# Designing a nanobody against a GrpE protein homolog

The nanobody covers a surface made mostly of β-strands on the GrpE protein homolog from Dothideomycetes, where hydrophobic side chains lie among polar and charged ones. Every structure and every effect on binding described here comes from computation, not experiment.

Target sequence: MTDKILMATLKKHGLERFDPSPELERFDPNVHEAVFQTPMPDKEDGVCFFTQQKGFLLNGRVLRAAKVGVVKNS

Starting nanobody: EVQLQESGGGLVQAGGSLRLSCAASGSIDGIDIGGWYRQAPGKQREVVAVINDDGDTKYVDSVKGRFTISRDNAKNTVYLQMNSLKPEDTAVYYCNVTIDLGGWQEEWGKGTLVTVSS

This is the structural model for those sequences.
């Protein structure tokens, strides 16, 4: 069974996978877990610039936080 | 216990290429995040490139198109191919790995000097 088939089945039951880094979403501890932080002067402080592990929502509630790298420009 | 062995640094003329290697050994099941960072004299350490265990990558804008991060999971090794080197790339380059050992653990290499002459 491919990952694509499994995810389509789980989506029918309200499970959604999300990835905050392509859109540089602002870090939110309710939905993200910071795995590491680093300065990136060309990016806004506090955005998710890299995803180690995508998150999951179940019917709109966070089932698993996305594990991310976060910009920290102190 | 995890140990990182960096190699590949040196002196190179502008426009040249170098390949950095970072081999991780010790008590690991694999690298979750591999990365290369650099620190020029008088500056903060900055991220150059990172790669996750799915092969997704991210680069600092100043190296896009010139540097390529890669990994060999069988050897627990992370690489940085640096092409079209500029004097501004002169820095100590550090390997960094993040590993899930029941909690996120970060290990740093000792650094390898890259000097790009004009």
């Amino acid at each position: 069974m491919t990952d694509k088939i499994l995810m389509a089945t789980l989506k029918k039951h309200g499970l959604e996978r999300f990835d905050p880094s392509p859109e540089l979403e602002r870090f939110d501890p309710n939905v993200h877990e910071a795995v590491f932080q680093t300065p990136m002067p060309d990016k806004e402080d506090g955005v998710c610039f890299f995803t180690q592990q995508k998150g999951f929502l179940l019917n709109g509630r966070v089932l698993r936080a996305a594990k991310v790298g976060v910009v920290k420009n102190s | 216990e995890v140990q990182l062995q960096e190699s590949g640094g040196g002196l190179v003329q502008a426009g040249g290429s170098l390949r950095l290697s970072c081999a991780a050994s010790g008590s690991i099941d694999g690298i979750d995040i591999g990365g290369w960072y650099r620190q020029a004299p008088g500056k903060q350490r900055e991220v150059v490139a990172v790669i996750n265990d799915d092969g997704d990558t991210k680069y600092v804008d100043s190296v896009k198109g010139r540097f390529t991060i890669s990994r060999d999971n069988a050897k627990n090794t992370v690489y940085l191919q640096m092409n079209s080197l500029k004097p501004e790339d002169t820095a100590v380059y550090y390997c960094n790995v993040t590993i899930d050992l029941g909690g996120w653990q970060e290990e740093w290499g000792k650094g390898t000097l890259v000097t790009v002459s004009s």

Numbering is sequential along each chain and follows no antibody scheme. At the start, the binder's CDR1 rests on target Val35, Phe36 and Gln52, CDR2 on Phe50 to Gln52, and CDR3 on Glu33, Val35 and Lys67. Each mutant is compared with the working design, the best so far, and only improvements are carried forward. All replacements are in the binder.

1. Q: Binder Glu106 in CDR3 has no steady contact with the target. What does Glu106Gln do? A: Computed binding stays about level. The glutamine lies against target Phe36, but that contact apparently adds little here.

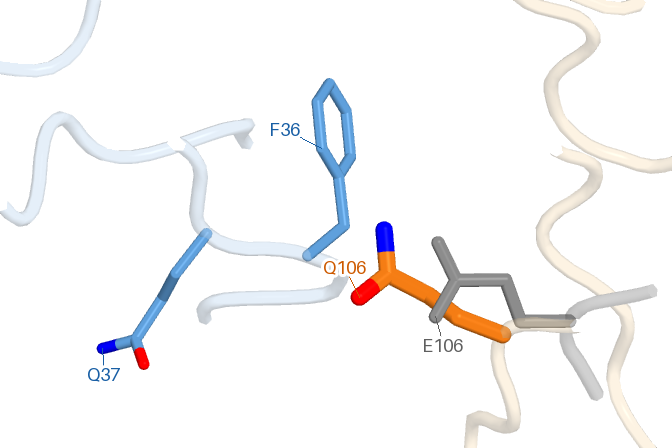
Glu106Gln beside target Phe36 and Gln37, with the old side chain gray, the new one orange and target residues blue. These views use one predicted model apiece and draw its polar contacts as dashes; some don't hold up in repeat predictions, and the text doesn't count them.

2. Q: Binder Asp32 and Asp53 graze target Gln52, while binder Asn52 and Lys58 lean on target Phe50. The asparagine also meets target Gln52 and hydrogen-bonds to the Thr51 backbone. How does Asp32Val/Asn52Tyr/Asp53Gly/Lys58Leu fare? A: Computed binding goes down. No reliable pose emerges; losing the asparagine's bond may matter, but the replacements cannot be separated.

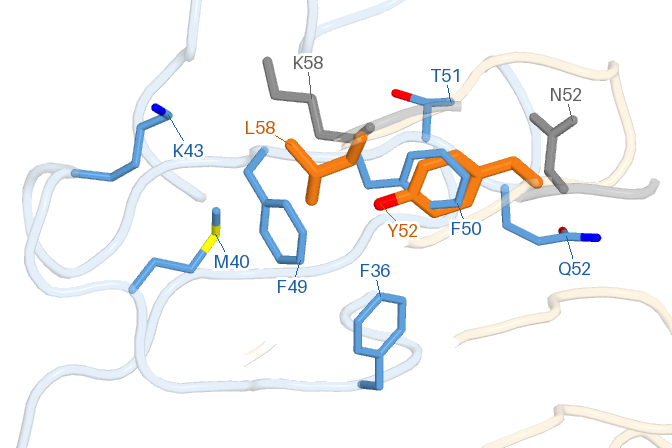
Asn52Tyr/Lys58Leu laid onto the earlier pose, near target Phe50, Thr51 and Gln52.

3. Q: Binder Trp104 in CDR3 hydrogen-bonds to target Glu33 and covers Val35 and Lys67. What follows from Trp104Leu? A: The mutant is less likely to bind, by the model, and cannot be placed with confidence. Leucine lacks the broad ring and its hydrogen-bond donor, a plausible cause.

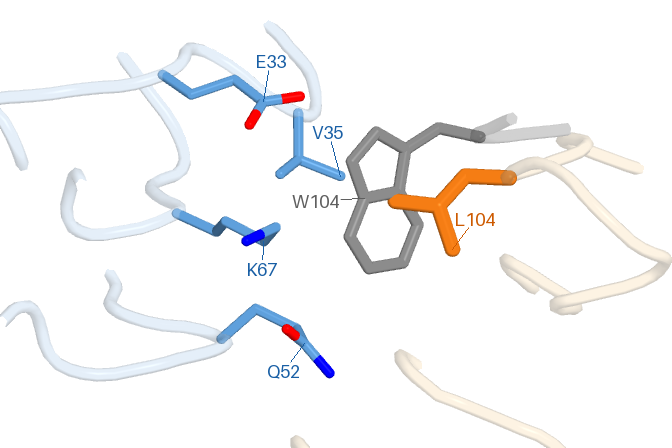
Trp104Leu laid onto the earlier pose, near target Glu33, Val35 and Lys67.

4. Q: What about Ile51Met/Asn52Leu/Asp56Met/Trp104Ala? Binder Ile51 and Asp56 skim target Phe50, and the other two bond to target Thr51 and Glu33. A: The modelled interface deteriorates. The pose is uncertain, perhaps because both hydrogen-bonding side chains are gone.

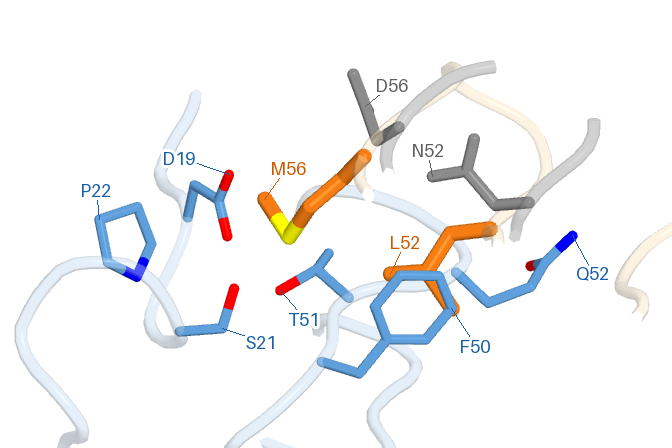
Asn52Leu/Asp56Met laid onto the earlier pose, near target Phe50, Thr51 and Gln52.

5. Q: Binder Ile33 sits against target Val35, Phe36 and Gln52, and binder Val50 against target Phe50. Binder Asp32 and Ile51 only brush the surface. What does Asp32Tyr/Ile33Val/Val50Pro/Ile51Phe do? A: Computed binding goes up greatly, and this becomes the working design. In a shifted pose, Val33 meets target Gln52 and Gln53, Pro50 spans target Phe36 and Phe50, and Tyr32 has no steady partner. The backbones of binder Gly34 and Phe51 bond to target Gln52. Binder Tyr37 and Val47 reach target Phe36, although the valine leaves Thr38 and Met40, and the bond to target Glu33 is lost. Better burial of Phe36 may explain the gain, which belongs to the whole set.

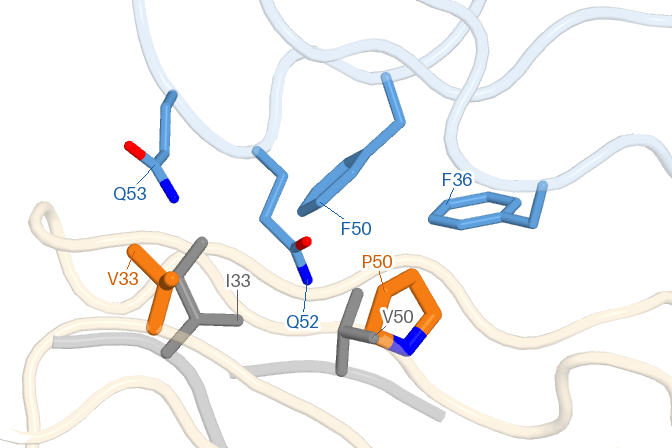
Ile33Val/Val50Pro near target Phe36, Phe50, Gln52 and Gln53, with the old binder laid onto the new pose.

6. Q: Binder Gly30 and Glu106 lack steady contacts, Phe51 bonds through its backbone to target Gln52, and binder Thr57 grazes target Phe50. How does Gly30Arg/Phe51Ile/Thr57Asn/Glu106Gln fare? A: The modelled interface improves, and all four are kept. Arg30 stays free, Ile51 and Asn57 skim target Phe50, and Gln106 meets target Phe36. Another shift brings binder Tyr32 onto target Gln52 and moves binder Val33 from target Gln53 to both phenylalanines. This packing may outweigh losing both backbone bonds to Gln52 and binder Tyr37's contact.

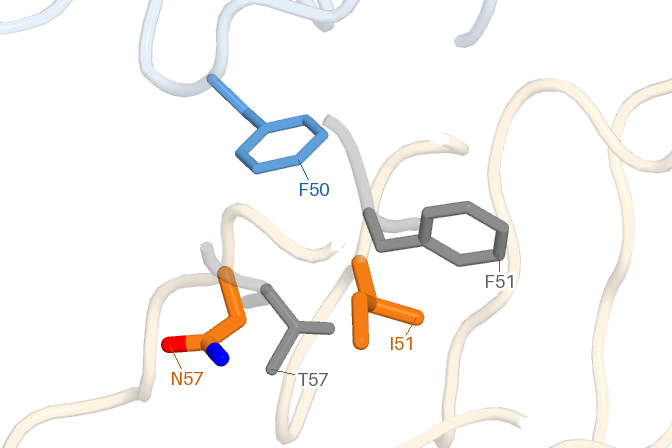
Phe51Ile/Thr57Asn beside target Phe50.

7. Q: Binder Thr98 in CDR3 rests on target Val35. What comes of Thr98Val? A: It is predicted to strengthen binding and joins the working design. Valine touches both target Val35 and Phe36; a methyl in place of a hydroxyl probably suits this hydrophobic patch.

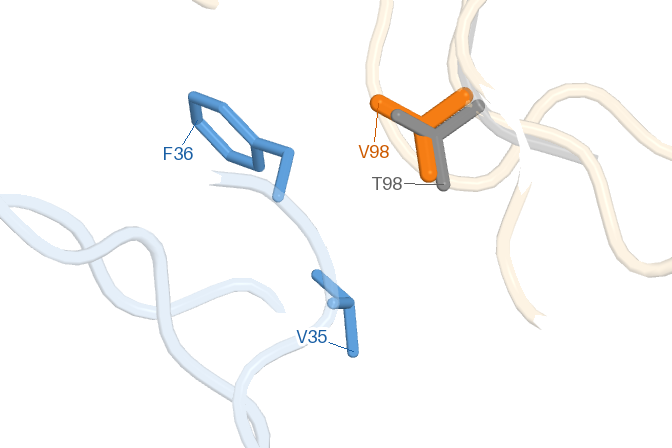
Thr98Val beside target Val35 and Phe36.

8. Q: Binder Asp53 in CDR2 now hydrogen-bonds to target Gln52. What does Asp53Lys do? A: Computed binding goes down sharply. Lysine hardly reaches the glutamine and cannot accept a hydrogen bond from its amide, which likely contributes.

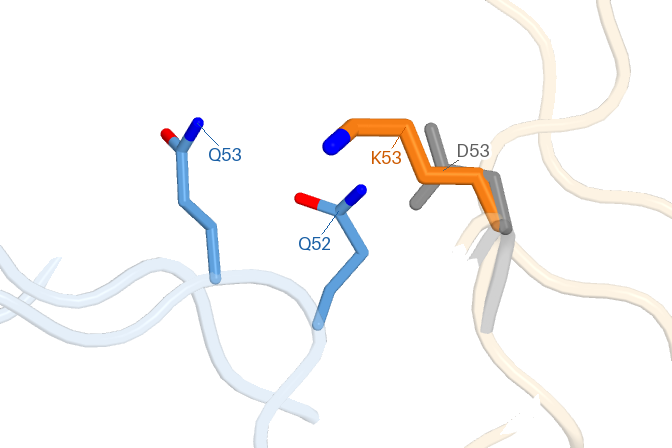
Asp53Lys beside target Gln52 and Gln53.

9. Q: Binder Asn52 bonds to the target backbone at Thr51 and Gln52, and binder Lys58 does so at Phe49. Both lie on target Phe50, which binder Asp56 and Asn57 graze. What about Asn52Arg/Asp56Glu/Asn57Ser/Lys58Phe? A: The modelled interface deteriorates badly. The pose shifts, leaving Glu56 and Ser57 without steady partners. Arg52 still packs, and Phe58 covers target Met40, Phe49 and Phe50, but this seemingly cannot replace the lost backbone bonds.

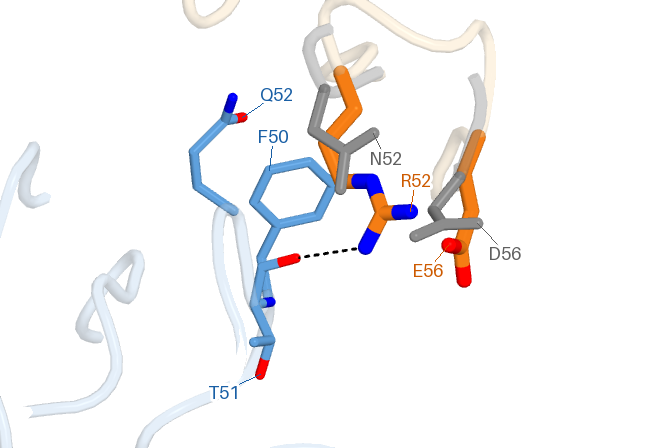
Asn52Arg/Asp56Glu beside target Phe50, Thr51 and Gln52.

10. Q: Binder Tyr32 in CDR1 leans on target Gln52. How does Tyr32Ile fare? A: By the model, it is less likely to bind. Isoleucine keeps that contact, but binder Val98 leaves target Val35. A flat ring may seat the loops better than a branched chain.

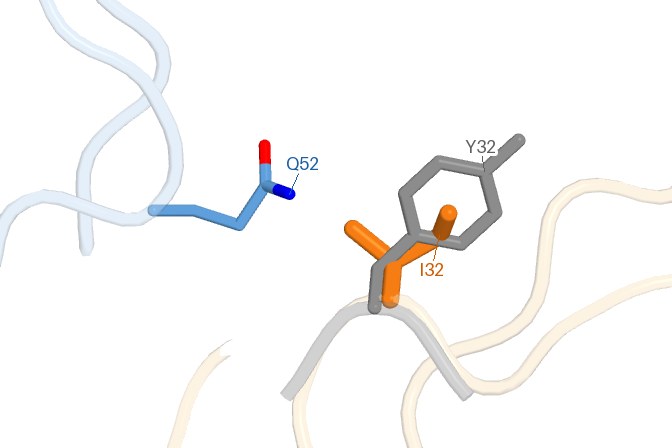
Tyr32Ile beside target Gln52.

11. Q: What happens when Asp53Glu lengthens the binder side chain that bonds to target Gln52? A: Computed binding barely moves, so aspartate stays. Glutamate keeps the bond, and binder Tyr32 adds a backbone bond to the same glutamine. The carboxylate seems to matter more than the length.

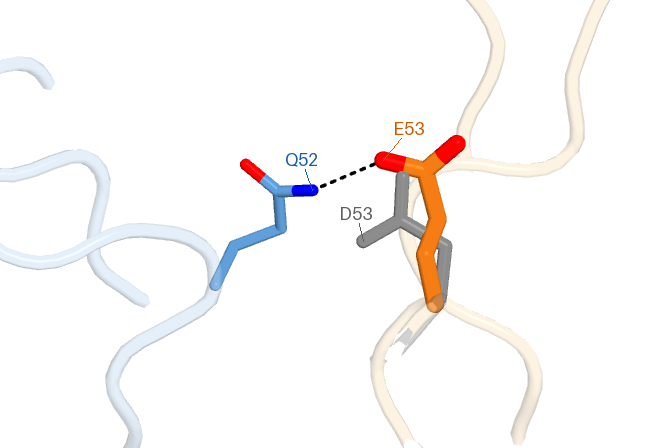
Asp53Glu beside target Gln52.

12. Q: What does Tyr32Val do in place of the ring resting on target Gln52? A: It is predicted to weaken binding. Valine still touches the glutamine, so the contacts alone give no explanation, though isoleucine likewise suggests a preference for the ring.

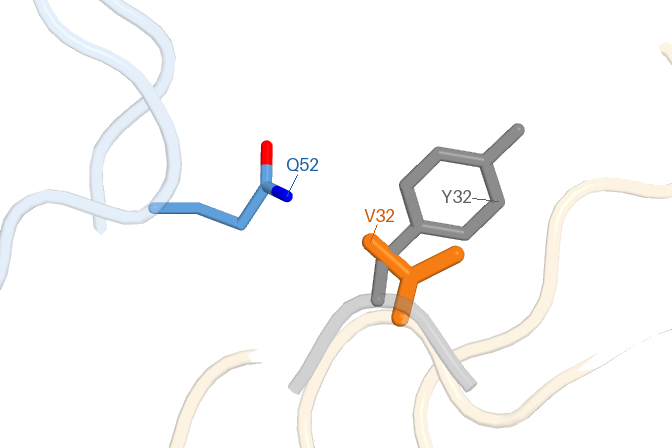
Tyr32Val beside target Gln52.

13. Q: Binder Pro50 in CDR2 now rests on target Phe50. What follows from Pro50Phe? A: The modelled interface is about as good as before, and proline stays. The new ring meets target Phe36, Phe49 and Phe50, while binder Tyr37 touches and bonds to target Thr38. More contacts need not mean stronger predicted binding.

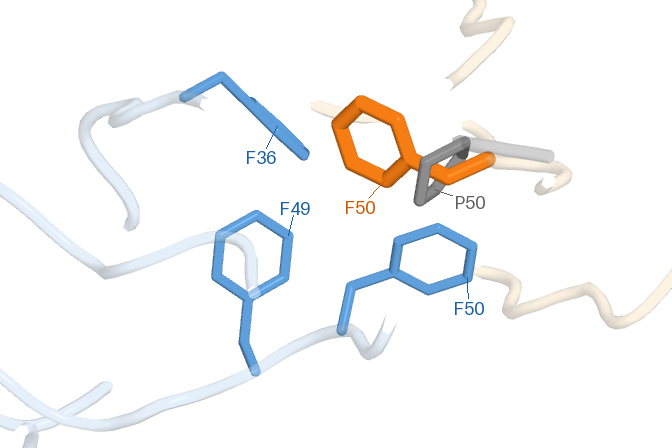
Pro50Phe beside target Phe36, Phe49 and Phe50.

14. Q: Binder Asp53 bonds to target Gln52, binder Asp56 and Asn57 skim target Phe50, and binder Val98 covers target Val35 and Phe36. How does Asp53Asn/Asp56Tyr/Asn57Ser/Val98Leu fare? A: Computed binding goes down steeply. These contacts all survive, and Tyr56 settles onto target Phe50, so they do not explain the result. Lost negative charge or leucine's bulk might be responsible.

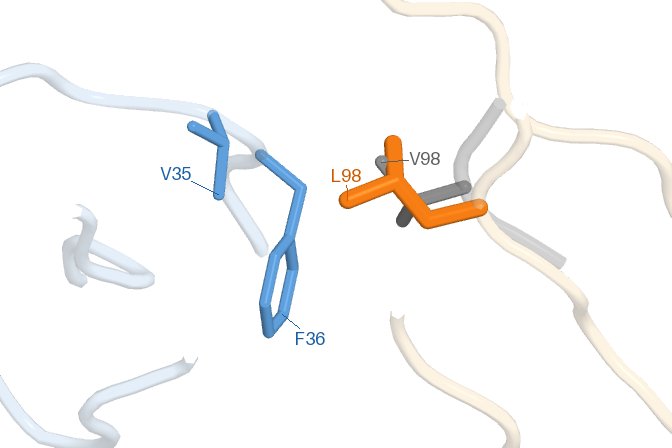
Val98Leu beside target Val35 and Phe36.

15. Q: What about Val33Thr/Asp56Ser/Lys58Leu/Trp104Tyr? The valine touches target Phe36, Phe50 and Gln52, the aspartate grazes Phe50, and the lysine and tryptophan bond to Phe49 and Glu33. A: The mutant is far less likely to bind, by the model. It adopts a different pose, with Thr33 and Tyr104 on target Pro39 and Leu58 on target Phe36 and Phe50. Changing several anchors together probably unseats the binder.

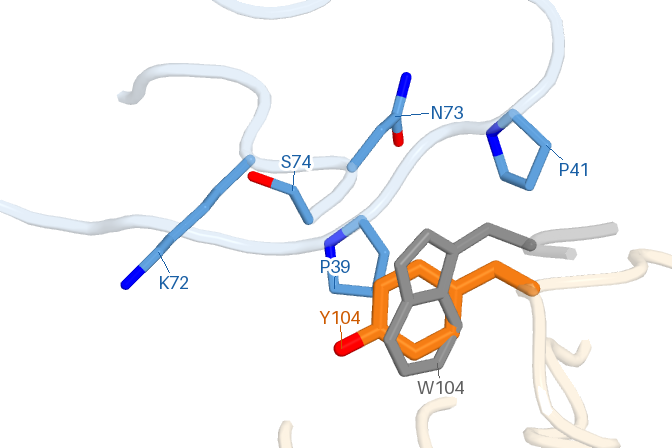
Trp104Tyr near target Pro39 and Asn73, with the old binder laid onto the new pose.

16. Q: Binder Tyr32 and Asp53 hold target Gln52, binder Asp56 brushes target Phe50, and binder Trp104 bonds to target Glu33. What does Tyr32Ser/Asp53Ser/Asp56Met/Trp104Phe do? A: The modelled interface deteriorates greatly. Both serines scarcely reach Gln52, and Met56 remains peripheral. Phe104 keeps target Val35 and Lys67 but loses Glu33. Losses at both sites may add up.

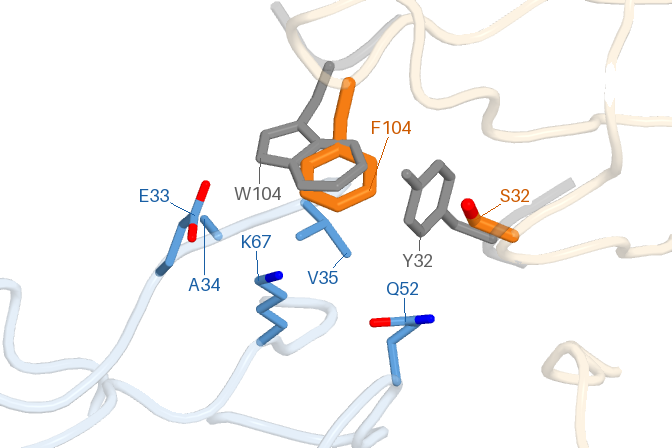
Tyr32Ser/Trp104Phe beside target Glu33, Val35, Gln52 and Lys67.

17. Q: What comes of Tyr32Arg/Val33Pro/Asn57Asp/Trp104Tyr, whose old side chains respectively meet target Gln52, cover Phe36 and Phe50, graze Phe50 and bond to Glu33? A: It is predicted to weaken binding severely. The pose shifts, Arg32 and Pro33 largely let go, and Tyr104 loses target Glu33 while reaching Gln52 and Gln53. Bonds to the target backbone at Phe49 and Gln52 also disappear, suggesting that the disturbance spreads through CDR2.

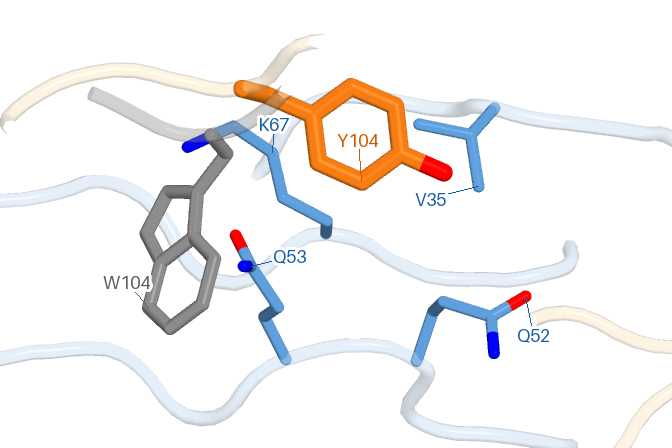
Trp104Tyr near target Val35, Gln52, Gln53 and Lys67, with the old binder laid onto the new pose.

18. Q: Binder Val33 in CDR1 sits among target Phe36, Phe50 and Gln52. How does Val33Ile fare? A: Computed binding goes down. Isoleucine keeps these partners, but binder Val98 loses target Val35, so the extra carbon may crowd a snug site.

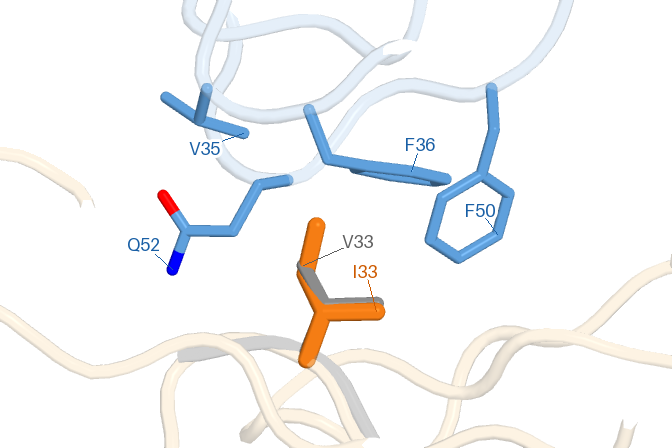
Val33Ile beside target Val35, Phe36, Phe50 and Gln52.

19. Q: Binder Asn57 in CDR2 just brushes target Phe50. What does Asn57Val do? A: Computed binding is essentially unchanged, and asparagine stays. Valine is equally peripheral, and binder Lys58 loses its bond to target Phe49 at little apparent cost.

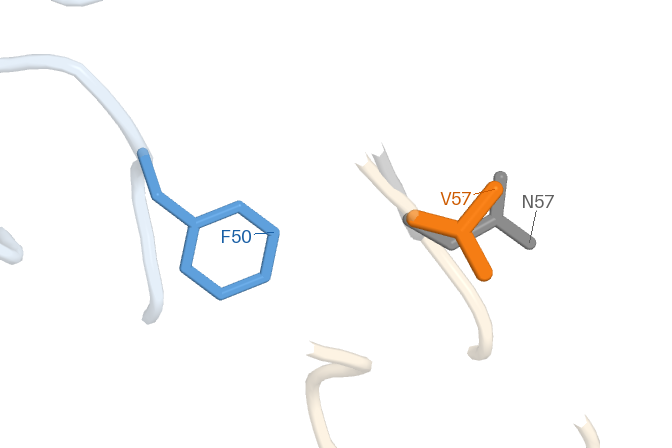
Asn57Val beside target Phe50.

The best design overall is mutant 7, which carries Gly30Arg/Asp32Tyr/Ile33Val/Val50Pro/Thr57Asn/Thr98Val/Glu106Gln. Its interface is modelled with confidence, and its computed binding is far above that of the start.

Final nanobody: EVQLQESGGGLVQAGGSLRLSCAASGSIDRIYVGGWYRQAPGKQREVVAPINDDGDNKYVDSVKGRFTISRDNAKNTVYLQMNSLKPEDTAVYYCNVVIDLGGWQQEWGKGTLVTVSS

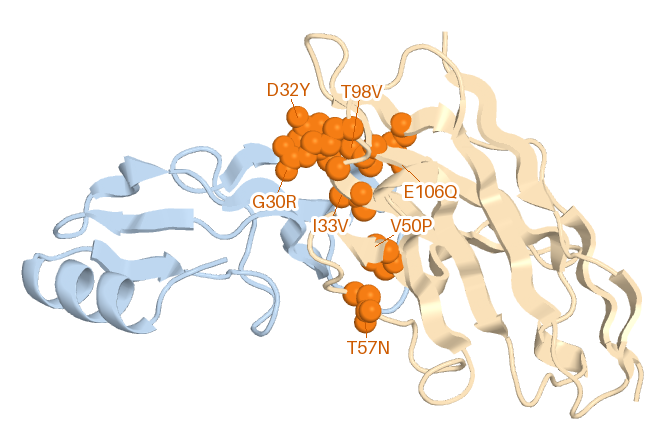
The final complex, with the target pale blue, the binder pale orange and side chains that differ from the start as orange spheres.

The predictions favor a binder that covers target Val35, Phe36 and Phe50 with compact hydrophobic side chains. Valine is preferred to isoleucine at binder position 33 and to threonine at 98, while position 50 accepts proline or phenylalanine. Around target Gln52, they favor tyrosine at binder position 32, an acidic residue at 53 and probably the backbone-bonding Asn52, although that residue is never replaced alone. Binder Trp104 supplies both a broad ring for target Val35 and Lys67 and a hydrogen bond to Glu33.

Binder Lys58 and Gln106 add packing of less certain value, and position 57 tolerates valine. By the model, the choices to avoid are lysine at 53, isoleucine or valine at 32, leucine at 104, and replacing several hydrogen-bonding anchors at once.